A nanobody against Parashewanella prephenate dehydrogenase

The surface this nanobody covered on prephenate dehydrogenase from Parashewanella was largely helical, with one stretch near the start of the chain and another near its end. Small hydrophobic side chains lay among polar ones, and a glutamate offered a negative charge.

Target sequence, possibly one domain of the protein: MSYQKVLEQIHQNLQLAYRKAIDLDSQLDGLKQEGKGKFSQIFNEDMGFVTKSNRFKPYVLELVEEFEELKQMPNLAESDITEIVARLGVVLQTQQAFKQQVK

Starting nanobody: EVQLVESGGGLVQPGGSLRLSCAASGSNFRLYNLAWYRQAPGKGRELVAGILANGGTQYADSVKGRFTISRDNAKNTLYLQMNSLRPEDTAVYYCAFLALSLGNLQLQIYWGQGTLVTVSS

Here is the predicted structure of the unmutated complex.
């Protein structure tokens, strides 16, 4: 079964999530310097991330690392794909929601 | 190429129920995050409900507790059960793949043609 199309879509979405993470983390740094923003974590632990951070970039990098490992698997399982797709969707949605809040 | 066909819309009285279906053609349906969006006359599209590839669900505050999203991967079908319908639910409802990312990802979001839901006396 060919997963090439969905893998290309994951790759493009990771690039987007990374660019958004840089921009949003810069905004978060600015808010912290002004004493306006603080929170303990971006996502809760039951979303499947090992990372616990108050910034977006570490979460995106965790997914990038998993994606690079996934691309090298000789026997790629659908559950590997669906877990990345689900968590990537959550990252992108949360980035969008956060962008709307800090405007 | 993926084709999405929504069905189940219609005219219903306030307080009524409808069940929308979205039949998908093509492979890999089970690998995608899926969503229902709606567009009321003169307004933009808004997210109604999402279901993640791993089964997690999300709802807009305006529909939470009234609408239930579900998917049947064996039938390549996405569902939206709409209960306690209100006139403000009147809209064209669209199903979408990878709908949790709205920005620069339009080429990765597949839309159906929509199904009209009208809630009025």
């Amino acid at each position: 079964m060919s997963y090439q199309k969905v893998l290309e879509q994951i790759h493009q979405n990771l690039q987007l999530a990374y660019r958004k993470a840089i921009d949003l983390d810069s905004q978060l740094d600015g808010l912290k310097q002004e004493g306006k923003g603080k929170f303990s974590q971006i996502f809760n632990e039951d979303m499947g991330f090992v990372t616990k951070s108050n910034r977006f970039k570490p979460y995106v990098l965790e997914l990038v690392e998993e994606f690079e490992e996934l691309k090298q698997m000789p026997n790629l399982a659908e559950s590997d794909i669906t877990e990345i797709v689900a968590r990537l969707g959550v990252v992108l949605q949360t980035q969008q929601a956060f962008k709307q809040q800090v405007k | 190429e993926v084709q999405l066909v929504e069905s189940g819309g219609g005219l219903v009285q306030p307080g009524g129920s409808l069940r929308l279906s979205c039949a998908a053609s093509g492979s890999n349906f089970r690998l995608y995050n899926l969503a229902w969006y709606r567009q009321a006359p003169g307004k933009g599209r808004e997210l109604v409900a999402g279901i993640l590839a791993n089964g997690g669900t999300q709802y807009a505050d305006s529909v939470k507790g009234r609408f239930t999203i579900s998917r049947d991967n064996a039938k390549n079908t996405l569902y939206l059960q709409m209960n306690s319908l209100r006139p403000e639910d009147t809209a064209v409802y669209y199903c979408a793949f990878l709908a949790l990312s709205l920005g620069n990802l339009q080429l990765q979001i597949y839309w159906g043609q929509g199904t009209l839901v009208t809630v009025s006396s």

The effect of each change was inferred from predicted complexes, so structures and outcomes alike were computed rather than measured. Numbering is sequential along each chain, with no antibody scheme, and residues are the binder's unless marked as the target's.

At the start, CDR1 lay against target Y3, V6, Q9, E78, I81 and V85. CDR2 covered target T82, V85 and A86 and hydrogen-bonded to target Q93, while CDR3 touched target L92. A script made each candidate from the baseline, the best design up to that point.

The first candidate combined N28P in CDR1 with L98I in CDR3. N28 had grazed target S2, and L98 had no lasting contact. The prediction classed the pair as strongly affinity-reducing. No reliable binding pose emerged. Proline and a beta-branched side chain may have constrained the loops unfavorably.

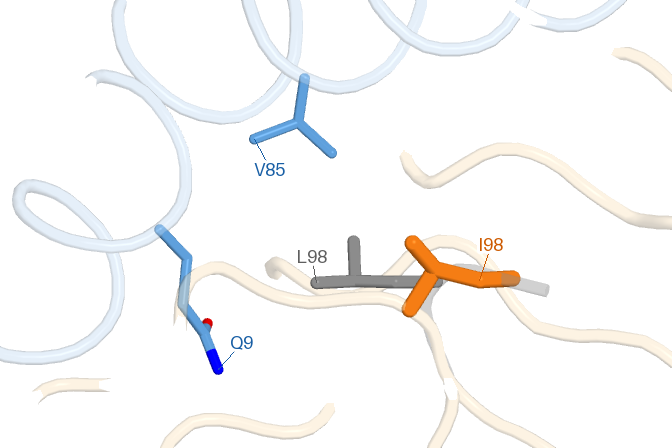
L98I laid onto the baseline pose near target Q9 and V85, with the old side chain gray, the new one orange and target residues blue. Only one of the repeated predictions is pictured each time, with dashes for its possible hydrogen bonds; the text goes by what most predictions agree on, which may be fewer bonds.

Next, N28K replaced the same asparagine by target S2, and Y110E changed a CDR3 tyrosine with no steady partner. Honestly, the modelled mutant looked like a large step backward. It could not be placed with confidence, and the old contacts did not explain why.

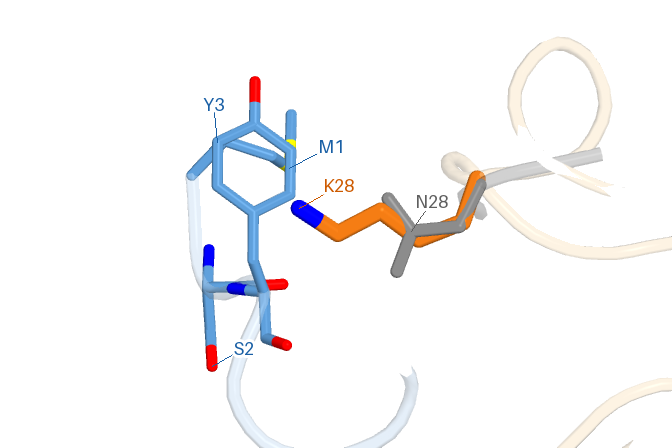
N28K laid onto the baseline pose beside target M1, S2 and Y3.

N28T then came with S101N and L102M in CDR3. Of the old residues, only S101 had a firm contact, with target L92. There was reason to expect binding neither much stronger nor much weaker, and the baseline stayed. N101 brushed target N13, T28 and M102 held nothing steadily, and L52 gained target V90, so small gains and losses may have cancelled.

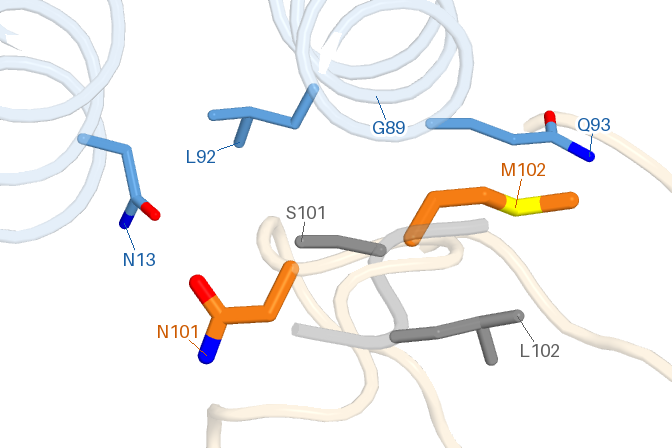
S101N and L102M near target N13, G89, L92 and Q93, with the old binder laid onto the new pose.

R30N removed the CDR1 arginine that formed a salt bridge with target E78, while A53V enlarged a CDR2 alanine resting on target T82 and V85. So altered, the binder was predicted to bind far less readily. Its pose was uncertain. Loss of the charge pair or crowding against the helix could each have been responsible.

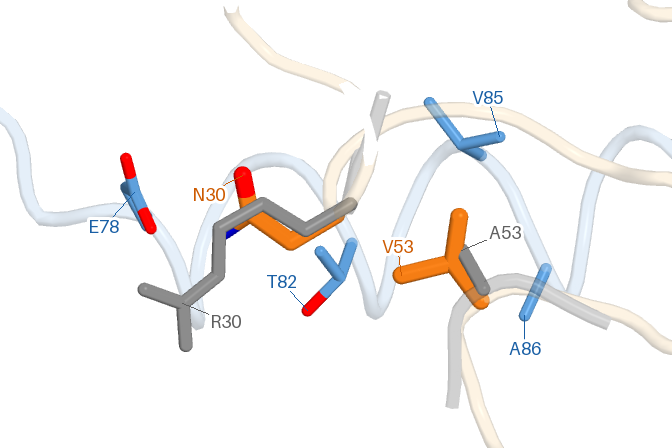
R30N and A53V laid onto the baseline pose by target E78, T82, V85 and A86.

A53R changed that alanine again, alongside L100M and L105F in CDR3. L100 had lightly touched target G89 and L92, and L105 had no regular partner. This set was computed to be sharply affinity-reducing, with no dependable pose. Arginine may have been too large for a spot that accommodated a methyl group.

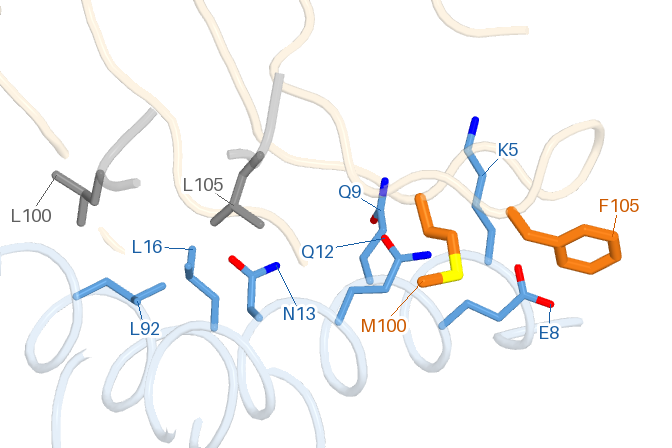
L100M and L105F laid onto the baseline pose near target Q9, Q12, N13, L16 and L92.

Y32Q, L105Y and Y110V followed. Only Y32, in CDR1, had been engaged, lying on target V6 and Q9 and hydrogen-bonding to the latter. Frankly, the prediction looked like a major setback. No convincing complex formed, perhaps because one of the lost tyrosines had supported the interface or a loop.

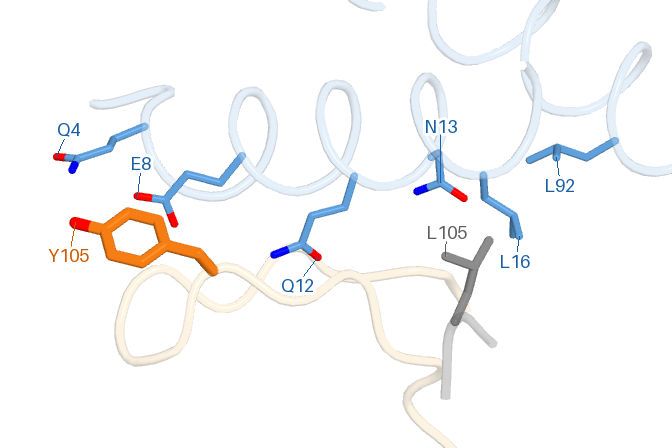
L105Y laid onto the baseline pose near target E8, Q12, N13 and L16.

L31F enlarged the CDR1 leucine seated among target Y3, V6, E78 and I81, and L105N made an unengaged CDR3 position polar. There was reason to expect stronger binding, and this became the baseline. F31 kept those partners and added target T82, while N105 hydrogen-bonded to target R19. The pose shifted, bringing N28 onto target V6 and costing Y32 its hold on target V6 and Q9. The broader ring, the new hydrogen bond or the shift itself could have supplied the gain.

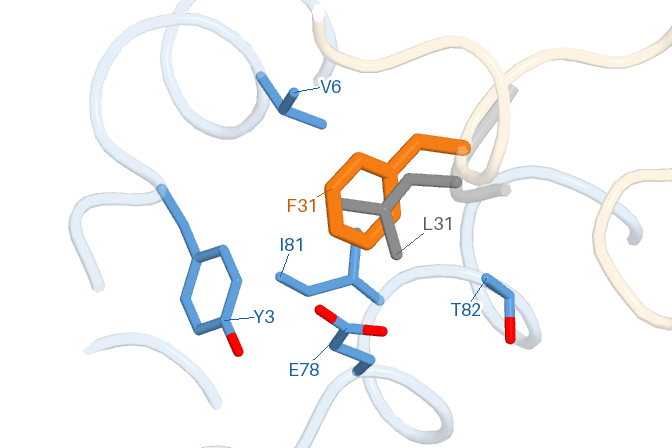
L31F among target Y3, V6, E78, I81 and T82.

On that baseline came Y32T and N33I in CDR1, with Q58V in CDR2. Y32 and Q58 now only skimmed target Q9 and Q93, respectively, but N33 lay against target V85 and hydrogen-bonded to its backbone. The resulting binder was expected to bind much less readily and had no trustworthy pose. An isoleucine side chain cannot make that hydrogen bond, a plausible part of the loss.

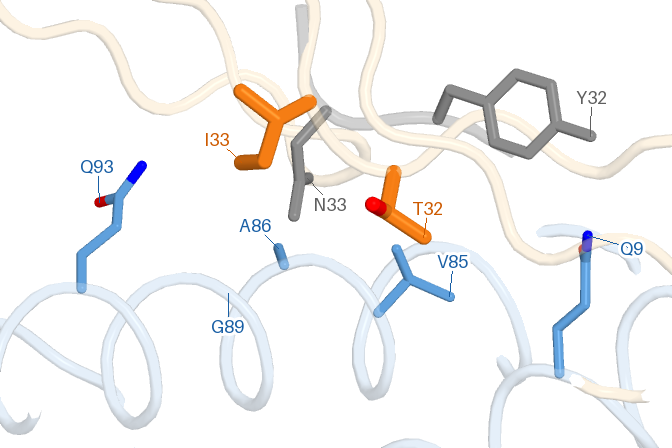
Y32T and N33I laid onto the baseline pose near target Q9, V85, A86 and G89.

Another candidate carried N54D, N105M and L107R. N54 in CDR2 had hydrogen-bonded to target E83 and touched target A86. In CDR3, N105 had bonded to target R19, and L107 had grazed target L16 and K20. Its predicted classification was strongly affinity-reducing. Without a reliable pose, I could only suspect repulsion, with aspartate introduced near a glutamate and arginine near a lysine.

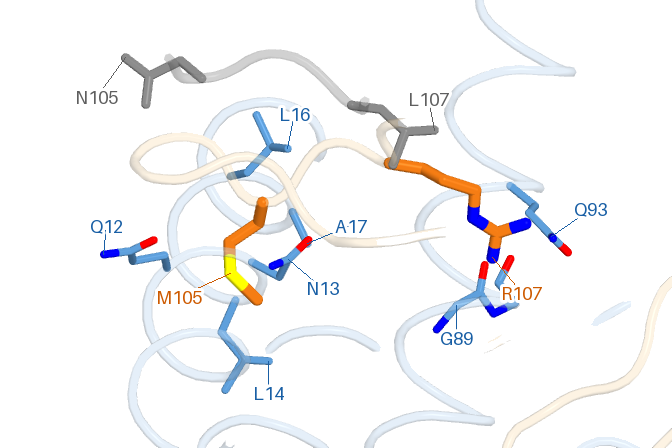
N105M and L107R laid onto the baseline pose near target N13, L16, A17 and Q93.

S101A and G103Y both fell in CDR3, where S101 had made a backbone hydrogen bond with target N13 and G103 had just reached target Q12. Honestly, the computed result looked like a wash, and neither was kept. A101 still brushed target N13, and Y103 found no stable partner, so its ring probably added little.

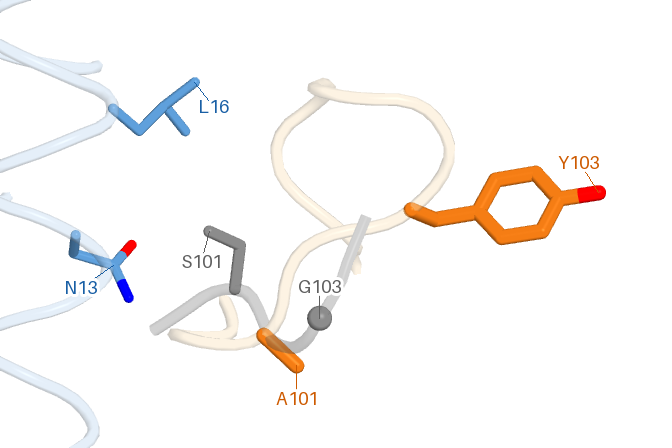
S101A and G103Y beside target N13 and L16.

R30E reversed the charge facing target E78. With it came L98D, at a glancing contact with target Q93, and S101H, at the backbone bond with target N13. There was reason to expect weaker binding. H101 kept that bond, and D98 and Y32 gained hydrogen bonds to target Q93 and Q9, respectively. However, E30 sat close to target E78, and trading a salt bridge for repulsion probably outweighed those gains.

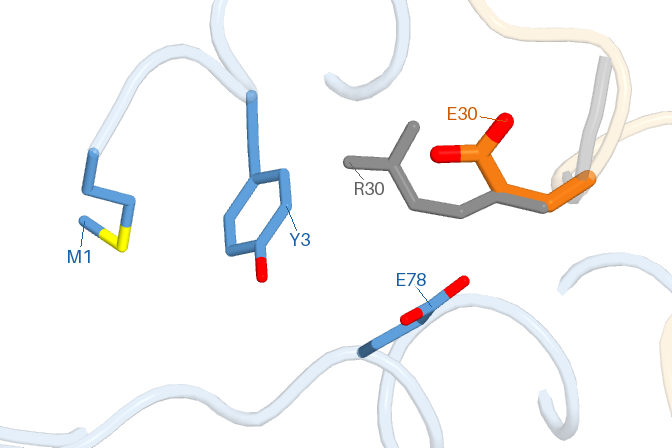
R30E beside target M1, Y3 and E78.

F31I, L100I and N105L came together. F31 had occupied the patch around target Y3 and I81, L100 now rested on target Q9 and V85, and N105 had bonded to target R19. This binder was predicted to engage far less readily. I31 kept the same partners and I100 added target I10, N13 and L88, but the bond to target R19 vanished. So did the N54 bond to target E83 and the packing of N28 and N33 against target V6 and V85. These scattered losses apparently mattered more than the local gain.

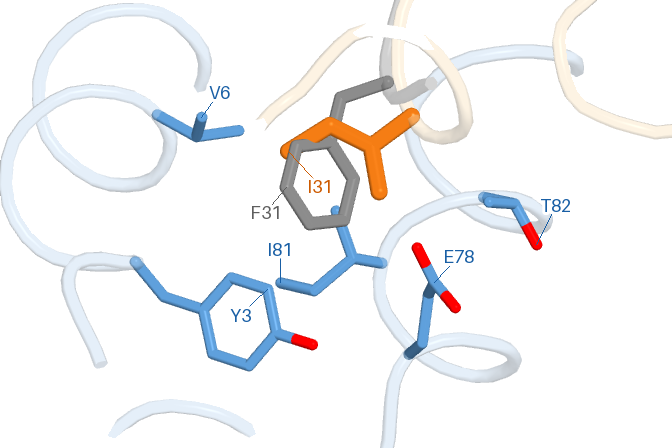
F31I among target Y3, V6, E78, I81 and T82.

F31K and L98K put lysines in that same CDR1 patch and at the light contact with target Q93. They were classed as severely affinity-reducing in the prediction, which left the pose unresolved. Burying a charge against target V6 and I81 was probably costly, even with target E78 nearby.

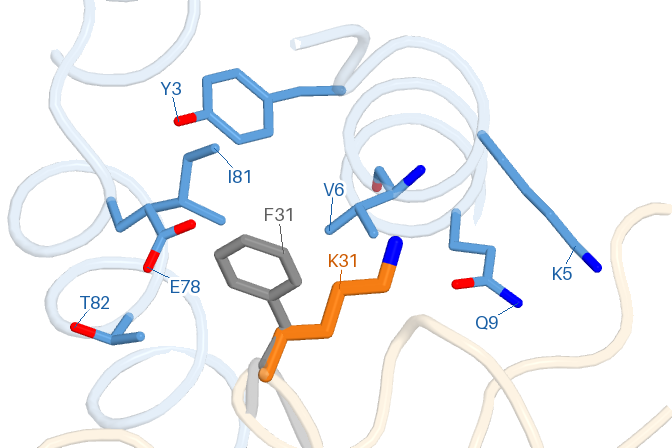
F31K laid onto the baseline pose among target Y3, V6, E78 and I81.

Y32S and G103M altered slight contacts with target Q9 and Q12, while N54H replaced the asparagine bonded to target E83. On balance, the modelled candidate looked like a step backward. H54 lay against target E83 and A86 without the hydrogen bond, S32 and M103 held nothing steadily, and N28 left target V6. The missing bond may have contributed.

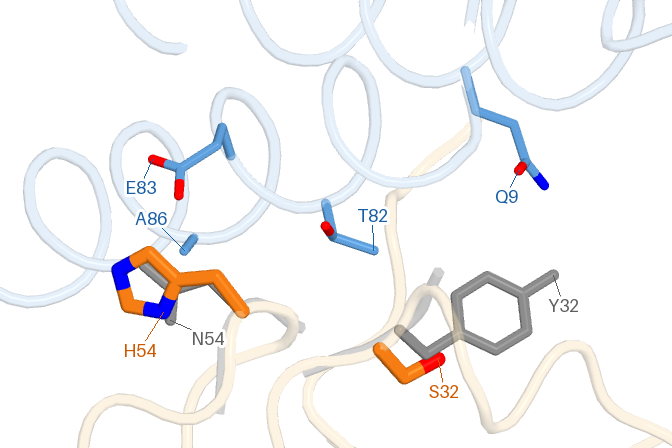
N54H and Y32S with target Q9, T82, E83 and A86.

F31L restored leucine at the patch around target Y3, together with A53D against target T82 and V85 and L100S against target Q9 and V85. There was reason to expect much weaker binding. No pose was secure, possibly because both a charge and a small polar group had replaced nonpolar cover for target V85.

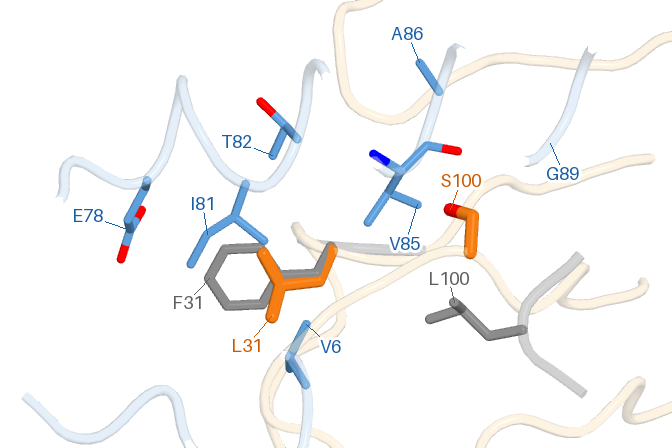
F31L and L100S laid onto the baseline pose near target V6, E78, I81 and V85.

N33D and A53I changed the asparagine bonded to the backbone of target V85 and the alanine on target T82 and V85. With both, the binder was predicted to bind far less readily and could not be placed reliably. Aspartate lacks asparagine's side-chain hydrogen bond donor, and isoleucine may have crowded the helix.

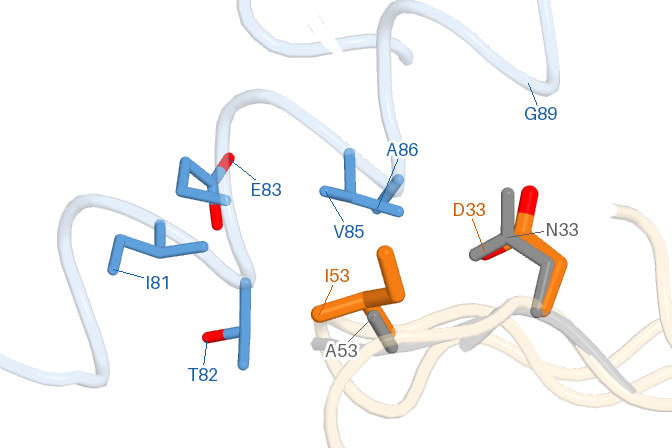
N33D and A53I laid onto the baseline pose by target T82, E83, V85 and A86.

L52R replaced a CDR2 leucine lying on target A86, and S101Q the serine with a backbone bond to target N13. The computed verdict was strongly affinity-reducing. R52 reached target A86 and V90 and L98 gained target L92, but Q101 only grazed target N13. A charge on a nonpolar patch and the lost bond were both possible causes.

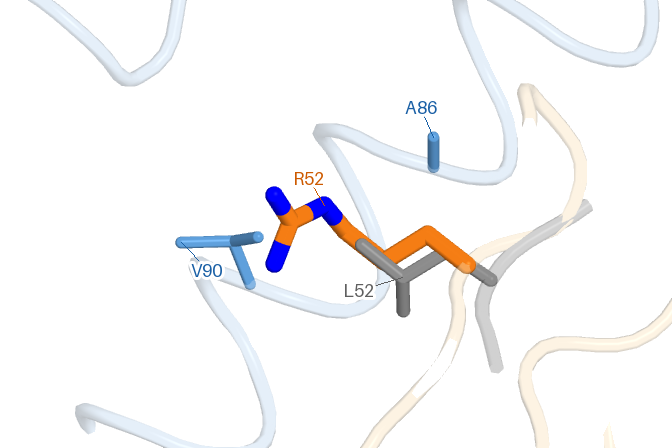
L52R beside target A86 and V90.

N28T and L100I were then combined with I109D in CDR3. N28 had touched target V6, L100 had touched target Q9 and V85, and I109 had no lasting contact. Honestly, the prediction looked like an improvement, and all three entered the baseline. T28 kept target V6, I100 lay on target V85 and L88, and D109 stayed unengaged. L98 and A99 settled onto target Q93 and G89, respectively, suggesting a better seated CDR3, though no single substitution could be credited.

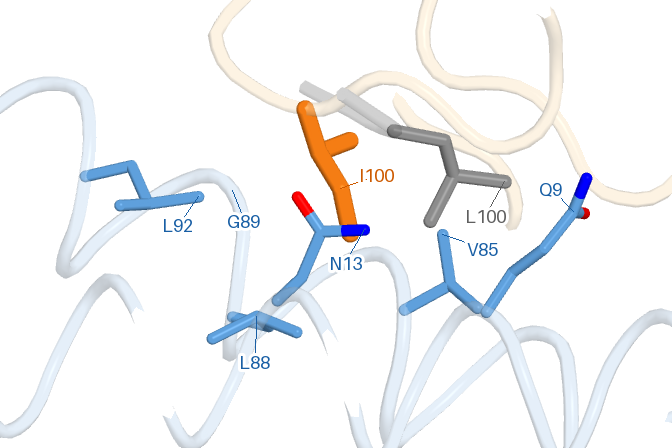
L100I among target Q9, N13, V85, L88, G89 and L92.

F31L was paired with I100M. The ring had contacted target Y3, V6, E78, I81 and T82, and the isoleucine target V85 and L88. So changed, the binder was expected to bind more readily, and both were kept. L31 retained only target Y3, V6 and E78, while Y32 replaced T28 against target V6. M100 spanned target Q9, I10, N13, V85 and L88, and its flexible length plausibly helped by bridging the two helical stretches. Each substitution had earlier appeared in a much poorer candidate that also changed A53, which cast further suspicion on replacing that alanine.

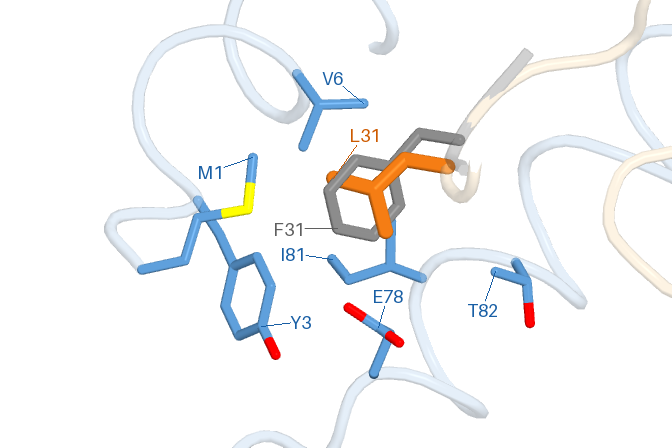
F31L with target M1, Y3, V6, E78, I81 and T82.

That candidate was the best overall, with a confidently modelled interface and far better predicted binding than the start. It carried N28T, L100M, L105N and I109D, with position 31 back at leucine.

Final nanobody: EVQLVESGGGLVQPGGSLRLSCAASGSTFRLYNLAWYRQAPGKGRELVAGILANGGTQYADSVKGRFTISRDNAKNTLYLQMNSLRPEDTAVYYCAFLAMSLGNNQLQDYWGQGTLVTVSS

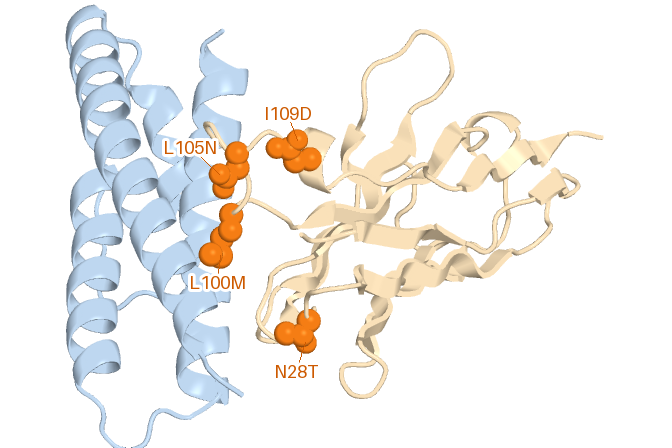
The whole final complex, with the target pale blue, the binder pale orange and side chains that differ from the start as orange spheres.

In CDR1, the predictions favored a positive R30 opposite target E78, leucine or phenylalanine at 31 against target Y3 and V6, Y32 on target V6 and Q9, and the N33 amide bonded to the backbone of target V85. In CDR2, they favored nonpolar L52 on target A86, a small A53 against target T82 and V85, and neutral amides at 54 and 58 bonded to target E83 and Q93. In CDR3, they favored L98 on target Q93, A99 on target G89 and L92, and a long, flexible hydrophobic residue at 100 reaching target I10, V85 and L88. Asparagine at 105 accompanied a gain, although its bond to target R19 was not among the final contacts.

The predictions disfavored bulk or charge at 53, acids facing target E78 or E83, charged residues on the nonpolar contacts at 31 and 52, and loss of the N33 hydrogen bond. Every candidate changed several residues at once, so each of these preferences remains an inference.